The target was a HIT family protein from Mollicutes: MDCIFCKIINNEIPSYKVYENDSVYSFLDIQPASEGHCVVIPKKHFKNFSECDDKYLQEIAIAKKQIVKILKDKLDPKGFNYLSNQEAIAGQSVFHYHEHIIPKYKENEGFNLSANRVEMKDVQSVYESLK

The starting binder was a nanobody, numbered sequentially along its chain: EVQLVESGGGLVRAGGSLRLSCAASLRGLDIDSIVFGWFRQDPGKEREFVAAIWASYDPASYPDSVKGRFTISKDNARNAVYLQMNNLKPEDTAVYYCAVFDINRYSSDSPYYWGQGTQVTVSS

Co-folded model of the target and the binder:
Amino acid sequence: MDCIFCKIINNEIPSYKVYENDSVYSFLDIQPASEGHCVVIPKKHFKNFSECDDKYLQEIAIAKKQIVKILKDKLDPKGFNYLSNQEAIAGQSVFHYHEHIIPKYKENEGFNLSANRVEMKDVQSVYESLK
Amino acid sequence: EVQLVESGGGLVRAGGSLRLSCAASLRGLDIDSIVFGWFRQDPGKEREFVAAIWASYDPASYPDSVKGRFTISKDNARNAVYLQMNNLKPEDTAVYYCAVFDINRYSSDSPYYWGQGTQVTVSS
Repeated sequence: MDCIFCKIINNEIPSYKVYENDSVYSFLDIQPASEGHCVVIPKKHFKNFSECDDKYLQEIAIAKKQIVKILKDKLDPKGFNYLSNQEAIAGQSVFHYHEHIIPKYKENEGFNLSANRVEMKDVQSVYESLK
Repeated sequence: EVQLVESGGGLVRAGGSLRLSCAASLRGLDIDSIVFGWFRQDPGKEREFVAAIWASYDPASYPDSVKGRFTISKDNARNAVYLQMNNLKPEDTAVYYCAVFDINRYSSDSPYYWGQGTQVTVSS
């Protein structure tokens, strides 16, 4: 498999490992948004969140809690953002399902979110469309 | 255009050492997105991973078969990567290939750029 995250799991591309178990691998992002920015991946290749098997989703969720404990203990961040991008339009550049854990230390530093709101249907109309 | 040229191969006795060099022309690539690698191949077998290092970062990787004996290094000023091979064994005999993996091109069928290879022969 020519996926970069698969190669990291197999030690063919070096990484700074943060956490590993039978199902999950996590490593420091090499272009971090903040100190301690980690990437958390299943050890089996799934393209994105939607395609990832439930077993691996459960293991990812549990592992994220353990990684957050490590980050809190060692780096003392004041908060966290969790992010997973699905499809190129939403910013996915590596098509191996991954979760970002991004520590936050101060307001307006590191990773900041904003929305460019456009005209939208009202919430009630959207709700009716989901039925 | 990416070009990779290996040198430093040859015949050496078991227990000896060789240093392979790879001159890389990486114009147009983002150096922060580049992993240098060495692979080797015996006739009739698949290429085997030997060593990798990020161009801009410190971590390096090795399989157990060469760990402790081989060291990959880089000289970014010269766009060169090296493989120091110590305590060579007959099973290290192979054609050695320099490789570049560009993480910005991982979605292609083959995200690696390859050199033409250099022969290393380790005699008993």

All structures and binding effects described here were inferred by computation rather than observed.

The binder mutation Ser61Asp, in CDR2, was predicted to weaken binding greatly. Ser61 had rested against the target's Asn11 and Pro14, hydrogen-bonding to both the side chain and backbone of Asn11. With aspartate, no reliable complex emerged. Serine's small hydroxyl probably suited this loop better than a larger, charged group unable to donate a hydrogen bond. The starting design remained the baseline, the best design so far.

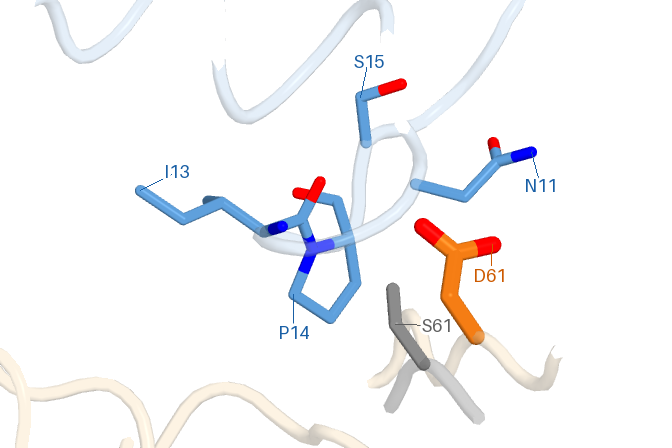
Ser61Asp beside target Asn11 and Pro14, with the old side chain gray, the new one orange and target residues blue. Here and below, any dashes link polar atoms that lie close in one sampled model; the discussion ignores those that don't recur across predictions.

Trp54Met/Asp58Ser/Pro111Lys made the nanobody less likely to bind, by the model. In CDR2, Trp54 had covered the target's Ile13, Pro14 and Ile30 and hydrogen-bonded to the Pro14 backbone. Methionine, lacking the broad ring and its NH, kept only the packing on Pro14 and Ile30. In CDR3, Lys111 lost proline's contact with target Asp2, and Tyr106 and Tyr112 lost hydrogen bonds. Gains that included a backbone hydrogen bond from Ser58 to target Tyr16 and a salt bridge from Arg105 to target Asp29 apparently did not compensate.

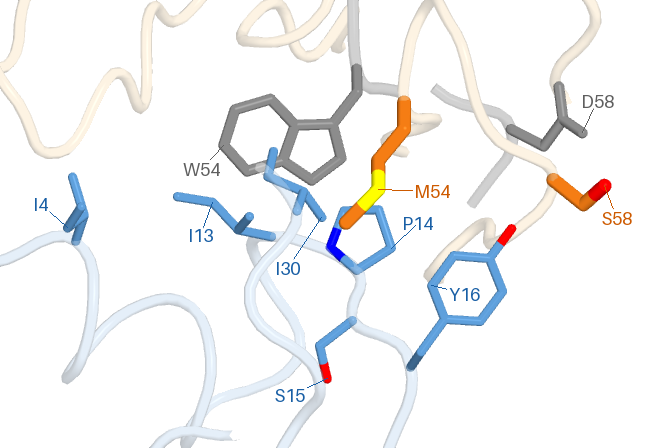
Trp54Met and Asp58Ser near target Ile13, Pro14, Tyr16 and Ile30.

A large loss of predicted binding followed Val35Leu/Pro59Asp/Ser61Gln. Val35, in CDR1, had only grazed the target's Ile13 and Pro14, whereas Pro59, in CDR2, had lain against Pro14 and Tyr16. The variant could not be placed with confidence. Putting a charge on that nonpolar surface and lengthening residue 61 were both plausible causes.

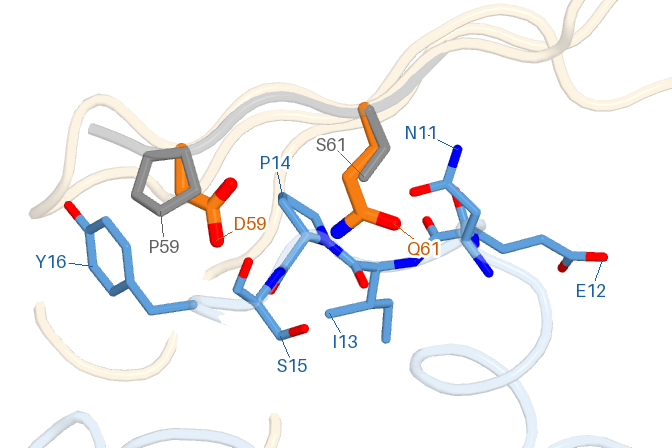
Pro59Asp and Ser61Gln near target Asn11, Pro14 and Tyr16, with the variant superimposed on the earlier design's pose.

With Val35Tyr/Tyr57His/Pro111Arg, the model judged the nanobody far less likely to bind. Tyr57, in CDR2, had leaned on the target's Ile30, and Pro111 on Asp2. No dependable pose was found, although arginine might in principle have paired with that aspartate. Crowding at position 35 or a smaller, more polar ring at 57 could have contributed.

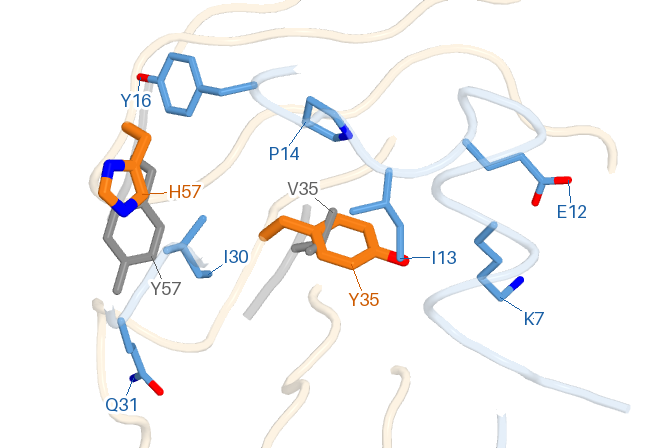
Val35Tyr and Tyr57His near target Ile13, Pro14 and Ile30.

On its own, Tyr57Gln was predicted to weaken binding. Glutamine still reached the target's Ile30, while the binder's Tyr106 lost its hydrogen bond to the backbone of target Phe95. A flexible amide probably made a poorer partner for isoleucine than an aromatic face, even though the contact survived.

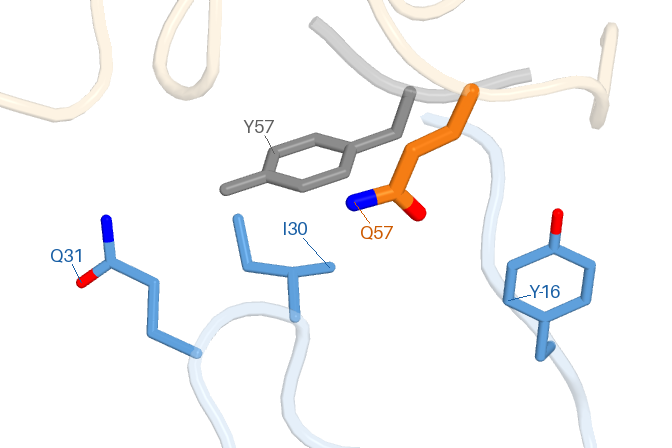
Tyr57Gln beside target Tyr16, Ile30 and Gln31.

Tyr57Thr/Asp58Arg/Tyr112Asn sharply lowered the modelled likelihood of binding. It removed the binder ring that met target Ile30 and the one, Tyr112, that packed and hydrogen-bonded with Lys7 on a target helix. It also reversed the charge of a residue lying just within reach of target Tyr16. The shorter replacements for tyrosine may have left gaps, but the complex was too uncertain to show this.

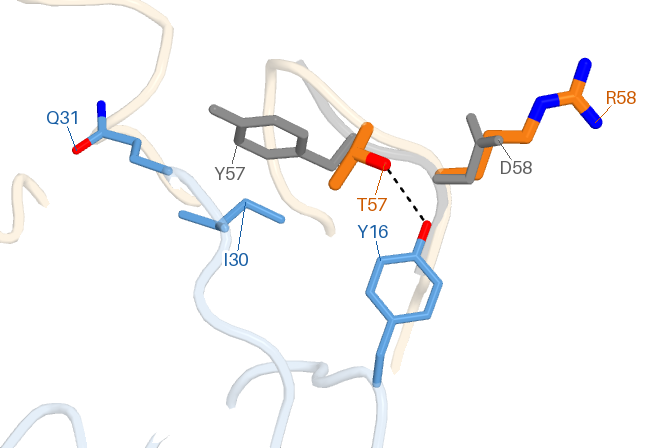
Tyr57Thr and Asp58Arg near target Tyr16, Ile30 and Gln31.

The variant Asp32Glu/Ser61Phe/Asp109Asn was also much less likely to bind, by the model, and yielded no trustworthy pose. Asp32, in CDR1, had merely brushed the target's Ile30 and Gln31, and Asp109, in CDR3, had no consistent partner. Suspicion therefore fell on Phe61, which put a bulky ring in place of the hydroxyl beside target Asn11, though its effect was not isolated.

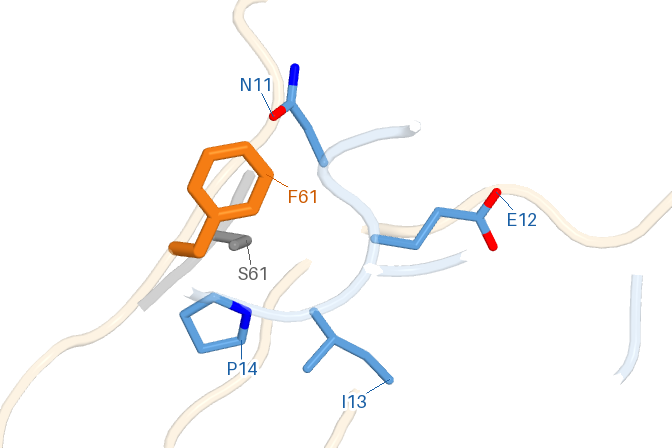
Ser61Phe beside target Asn11, Glu12, Ile13 and Pro14.

For Ala52Ile/Phe101Arg/Tyr106Lys, the prediction was much weaker binding. Phe101, in CDR3, had sat among the target's Ile4, Lys7 and Ile13, while Tyr106 had lain along Ser93, Val94 and Phe95, with hydrogen bonds to that loop's backbone. Ala52, in CDR2, had scarcely reached target Glu12 and Pro14. No credible complex formed. Arginine between isoleucines and beside a lysine seemed a poor match, but either companion mutation could have added to the loss.

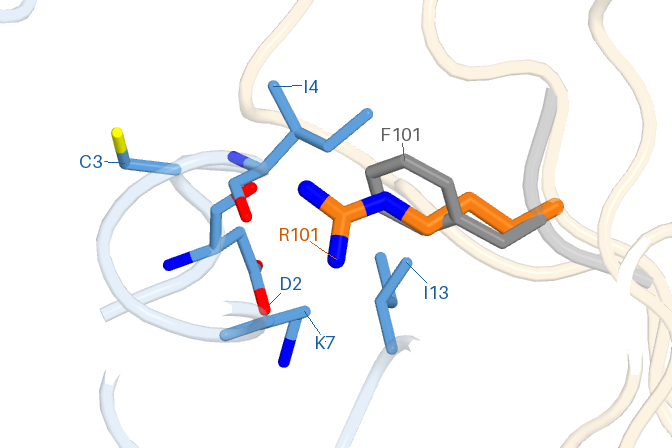
Phe101Arg near target Ile4, Lys7 and Ile13, with the variant superimposed on the earlier design's pose.

Ala60Thr/Tyr106Arg/Ser108Asp was predicted to strengthen binding and became the new baseline. The contacts did not explain the gain. Thr60, in CDR2, touched the target's Pro14 as lightly as alanine had, and Asp108, like the serine before it, found no stable partner. Arg106 gave up tyrosine's interactions with the target loop from Ser93 to Phe95, and the binder's Tyr112 lost its hydrogen bond to target Lys7. Those interactions were evidently dispensable in this combination.

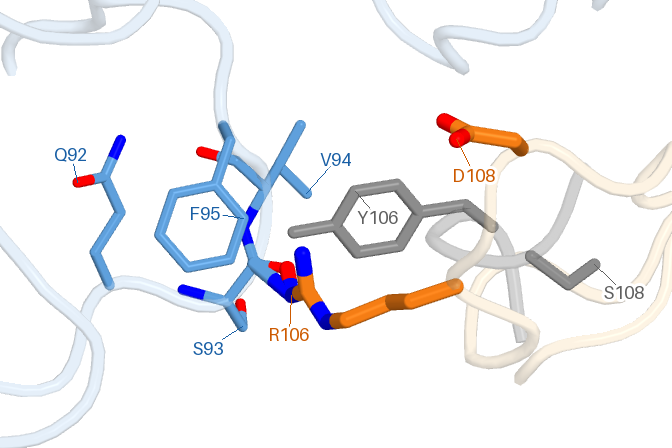
Tyr106Arg and Ser108Asp near target Ser93, Val94 and Phe95.

Added to that baseline, Ser33Phe/Ile103Val/Ser110Val made the nanobody more likely to bind, by the model, and was carried forward. In CDR1, Phe33 reached the target's Gln31, where serine had made no lasting contact. In CDR3, the smaller Val103 preserved the packing on target Ile4, while Val110 had no regular partner. The binder's Tyr57 gained contact with target Tyr16, and Pro111 left target Asp2. The added aromatic packing may have helped, but no mutation could be credited alone.

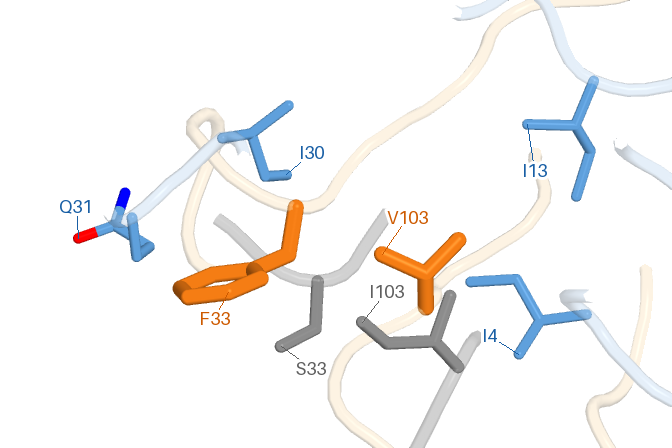
Ser33Phe and Ile103Val near target Ile4, Ile30 and Gln31.

Predicted binding weakened with Arg105Phe, in CDR3. Arginine had made no persistent contact in the baseline, whereas phenylalanine nestled against the target's Ile4, Phe5, Ile30 and Val94, and its backbone hydrogen-bonded to Ser93. The binder's Tyr112 also regained its bond to target Lys7. These additions did not account for the outcome, and showed that a more extensive interface need not be a more favorable one.

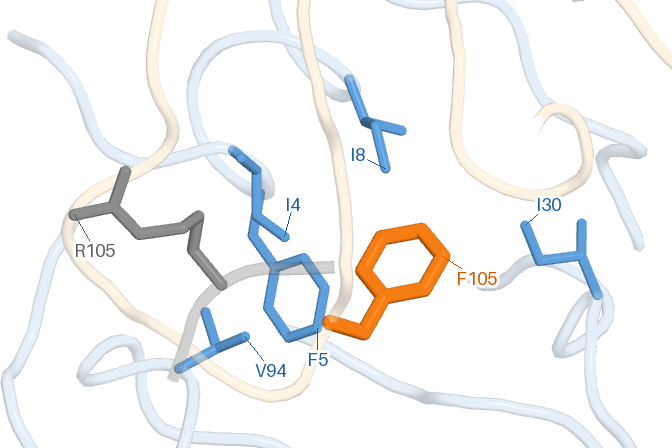
Arg105Phe near target Ile4, Phe5, Ile30 and Val94, with the old binder superimposed on the new pose.

Tyr57Gly/Val103Ile/Tyr112Asn left the nanobody far less likely to bind, by the model. In the baseline, Tyr57 packed against the target's Tyr16 and Ile30 and hydrogen-bonded to Gln31, all of which glycine forfeited. Asn112 lost tyrosine's faint contact with target Lys7 and Glu12. The restored Ile103 still met target Ile4, but the binder's Phe101 no longer did. Removal of the ring at 57 was the likeliest cause, in keeping with the earlier glutamine result.

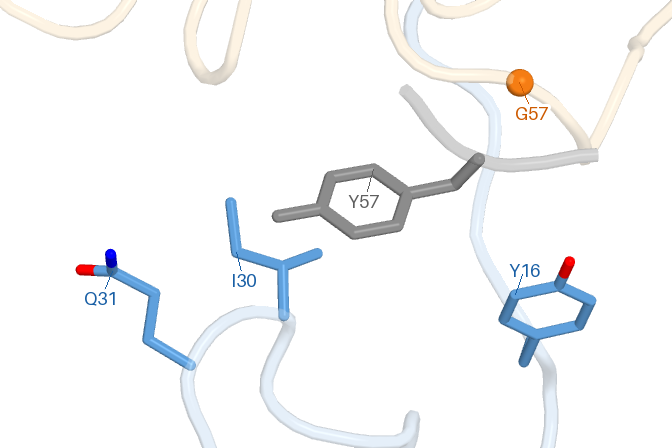
Tyr57Gly beside target Tyr16, Ile30 and Gln31.

The model predicted a steep weakening of binding for Asp32Gln/Ser61Met/Asp108Leu and gave no convincing pose. Asp32 had been marginal and Asp108 had lacked a steady partner, but Ser61 had still held its hydrogen bonds to the target's Asn11. Methionine could not supply a hydroxyl and needed more room. Acidic, amide, aromatic and now flexible nonpolar replacements at 61 had all accompanied large losses, suggesting a need for serine's size and polarity together.

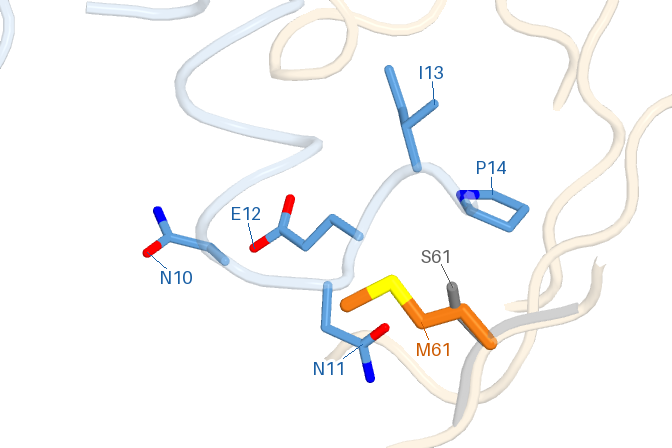
Ser61Met near target Asn11 and Pro14, with the variant superimposed on the earlier design's pose.

The single mutation Pro59Gly was enough to weaken predicted binding greatly. Proline had fitted against the target's Pro14, Ser15 and Tyr16. Glycine made only a backbone hydrogen bond to Tyr16, and the binder's Tyr57 lost its packing on that same residue. Proline probably served both as a nonpolar surface and as a brace that held CDR2 in shape.

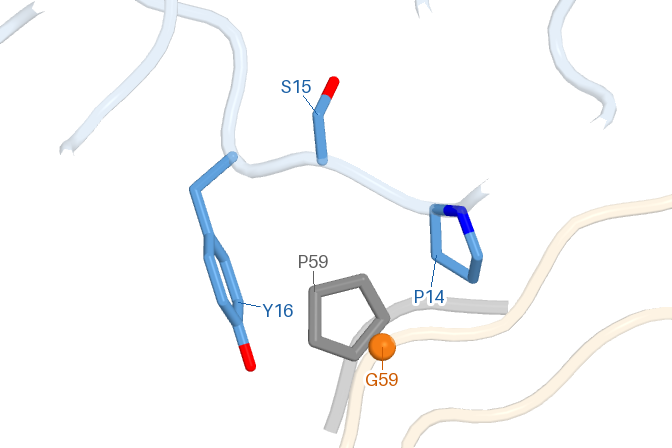
Pro59Gly beside target Pro14, Ser15 and Tyr16.

By the model, Asp32Ile/Trp54Phe/Asp58Glu was less likely to bind than the baseline. Ile32 remained peripheral, and Glu58 kept the backbone hydrogen bond to target Tyr16 that aspartate now made. Phe54, like methionine earlier, retained the target's Pro14 and Ile30 but lost Ile13 and the hydrogen bond to the Pro14 backbone. The binder's Ala52 also slipped off Pro14, while Phe33 gained target Ile30. The repeated pattern suggested that tryptophan's size and NH mattered, although position 54 was never changed alone.

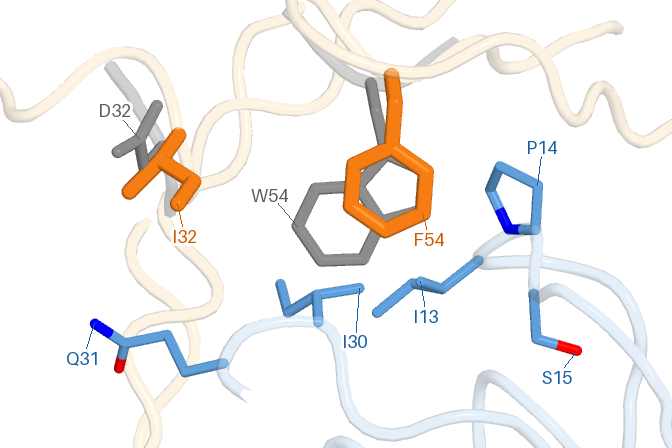
Asp32Ile and Trp54Phe near target Ile13, Pro14, Ile30 and Gln31.

Phe101Leu was predicted to strengthen binding and was retained. Leucine kept the contacts with the target's Lys7 and Ile13 but released Ile4, and the binder's Tyr112 gained a hydrogen bond to target Glu12. A smaller nonpolar side chain may have let CDR3 settle more comfortably, without the charge that arginine had brought to this position.

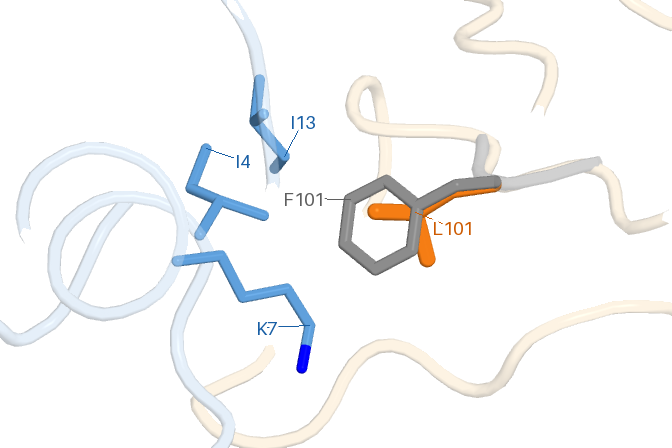
Phe101Leu beside target Ile4, Lys7 and Ile13.

The best design overall thus carried Ser33Phe/Ala60Thr/Phe101Leu/Ile103Val/Tyr106Arg/Ser108Asp/Ser110Val. By the model, it was far more likely to bind than the starting nanobody, and its interface was predicted with confidence.

Its sequence was: EVQLVESGGGLVRAGGSLRLSCAASLRGLDIDFIVFGWFRQDPGKEREFVAAIWASYDPTSYPDSVKGRFTISKDNARNAVYLQMNNLKPEDTAVYYCAVLDVNRRSDDVPYYWGQGTQVTVSS

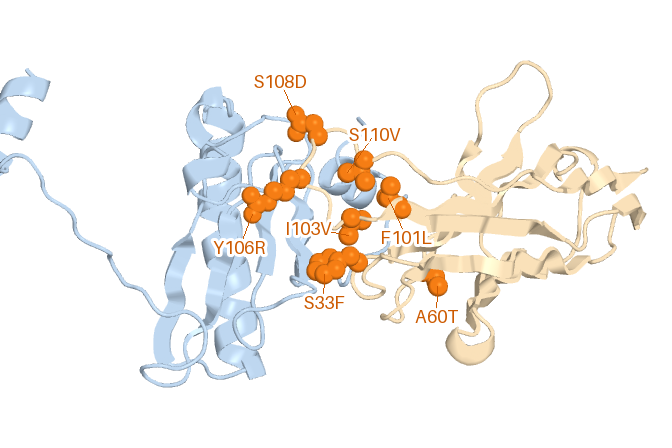
The whole final complex, with the target pale blue, the binder pale orange and side chains that differ from the start as orange spheres.

Taken together, the predictions favored a binder whose CDR2 closely followed the target loop from Asn11 to Tyr16 and extended to Ile30 and Gln31. This meant a small hydroxyl at binder position 61 for Asn11, a rigid proline at 59 against Pro14 to Tyr16, tyrosine at 57 across Tyr16, Ile30 and Gln31, and probably tryptophan at 54 for both packing and hydrogen bonding. The framework supported this patch, with Phe39 and Phe49 against target Glu12 and the Tyr62 backbone bonded to target Asn11.

CDR3 allowed more change. The predictions preferred leucine to phenylalanine at 101, beside target Lys7 and Ile13, and accommodated valines at 103 and 110, both of which finally rested on target Ile4. Phe33 on target Gln31, Tyr112 bonded to Glu12, and Arg106 and Asp108 against Ser93 and Phe95 completed the edges, although their separate contributions were unknown and Asp109 remained near the like charge of target Asp2. The predictions argued against bulk or charge at 61, removing the rings at 54, 57 or 59, and phenylalanine at 105 despite its added contacts, and more tentatively against enlarging residue 35 or placing a charge at 101.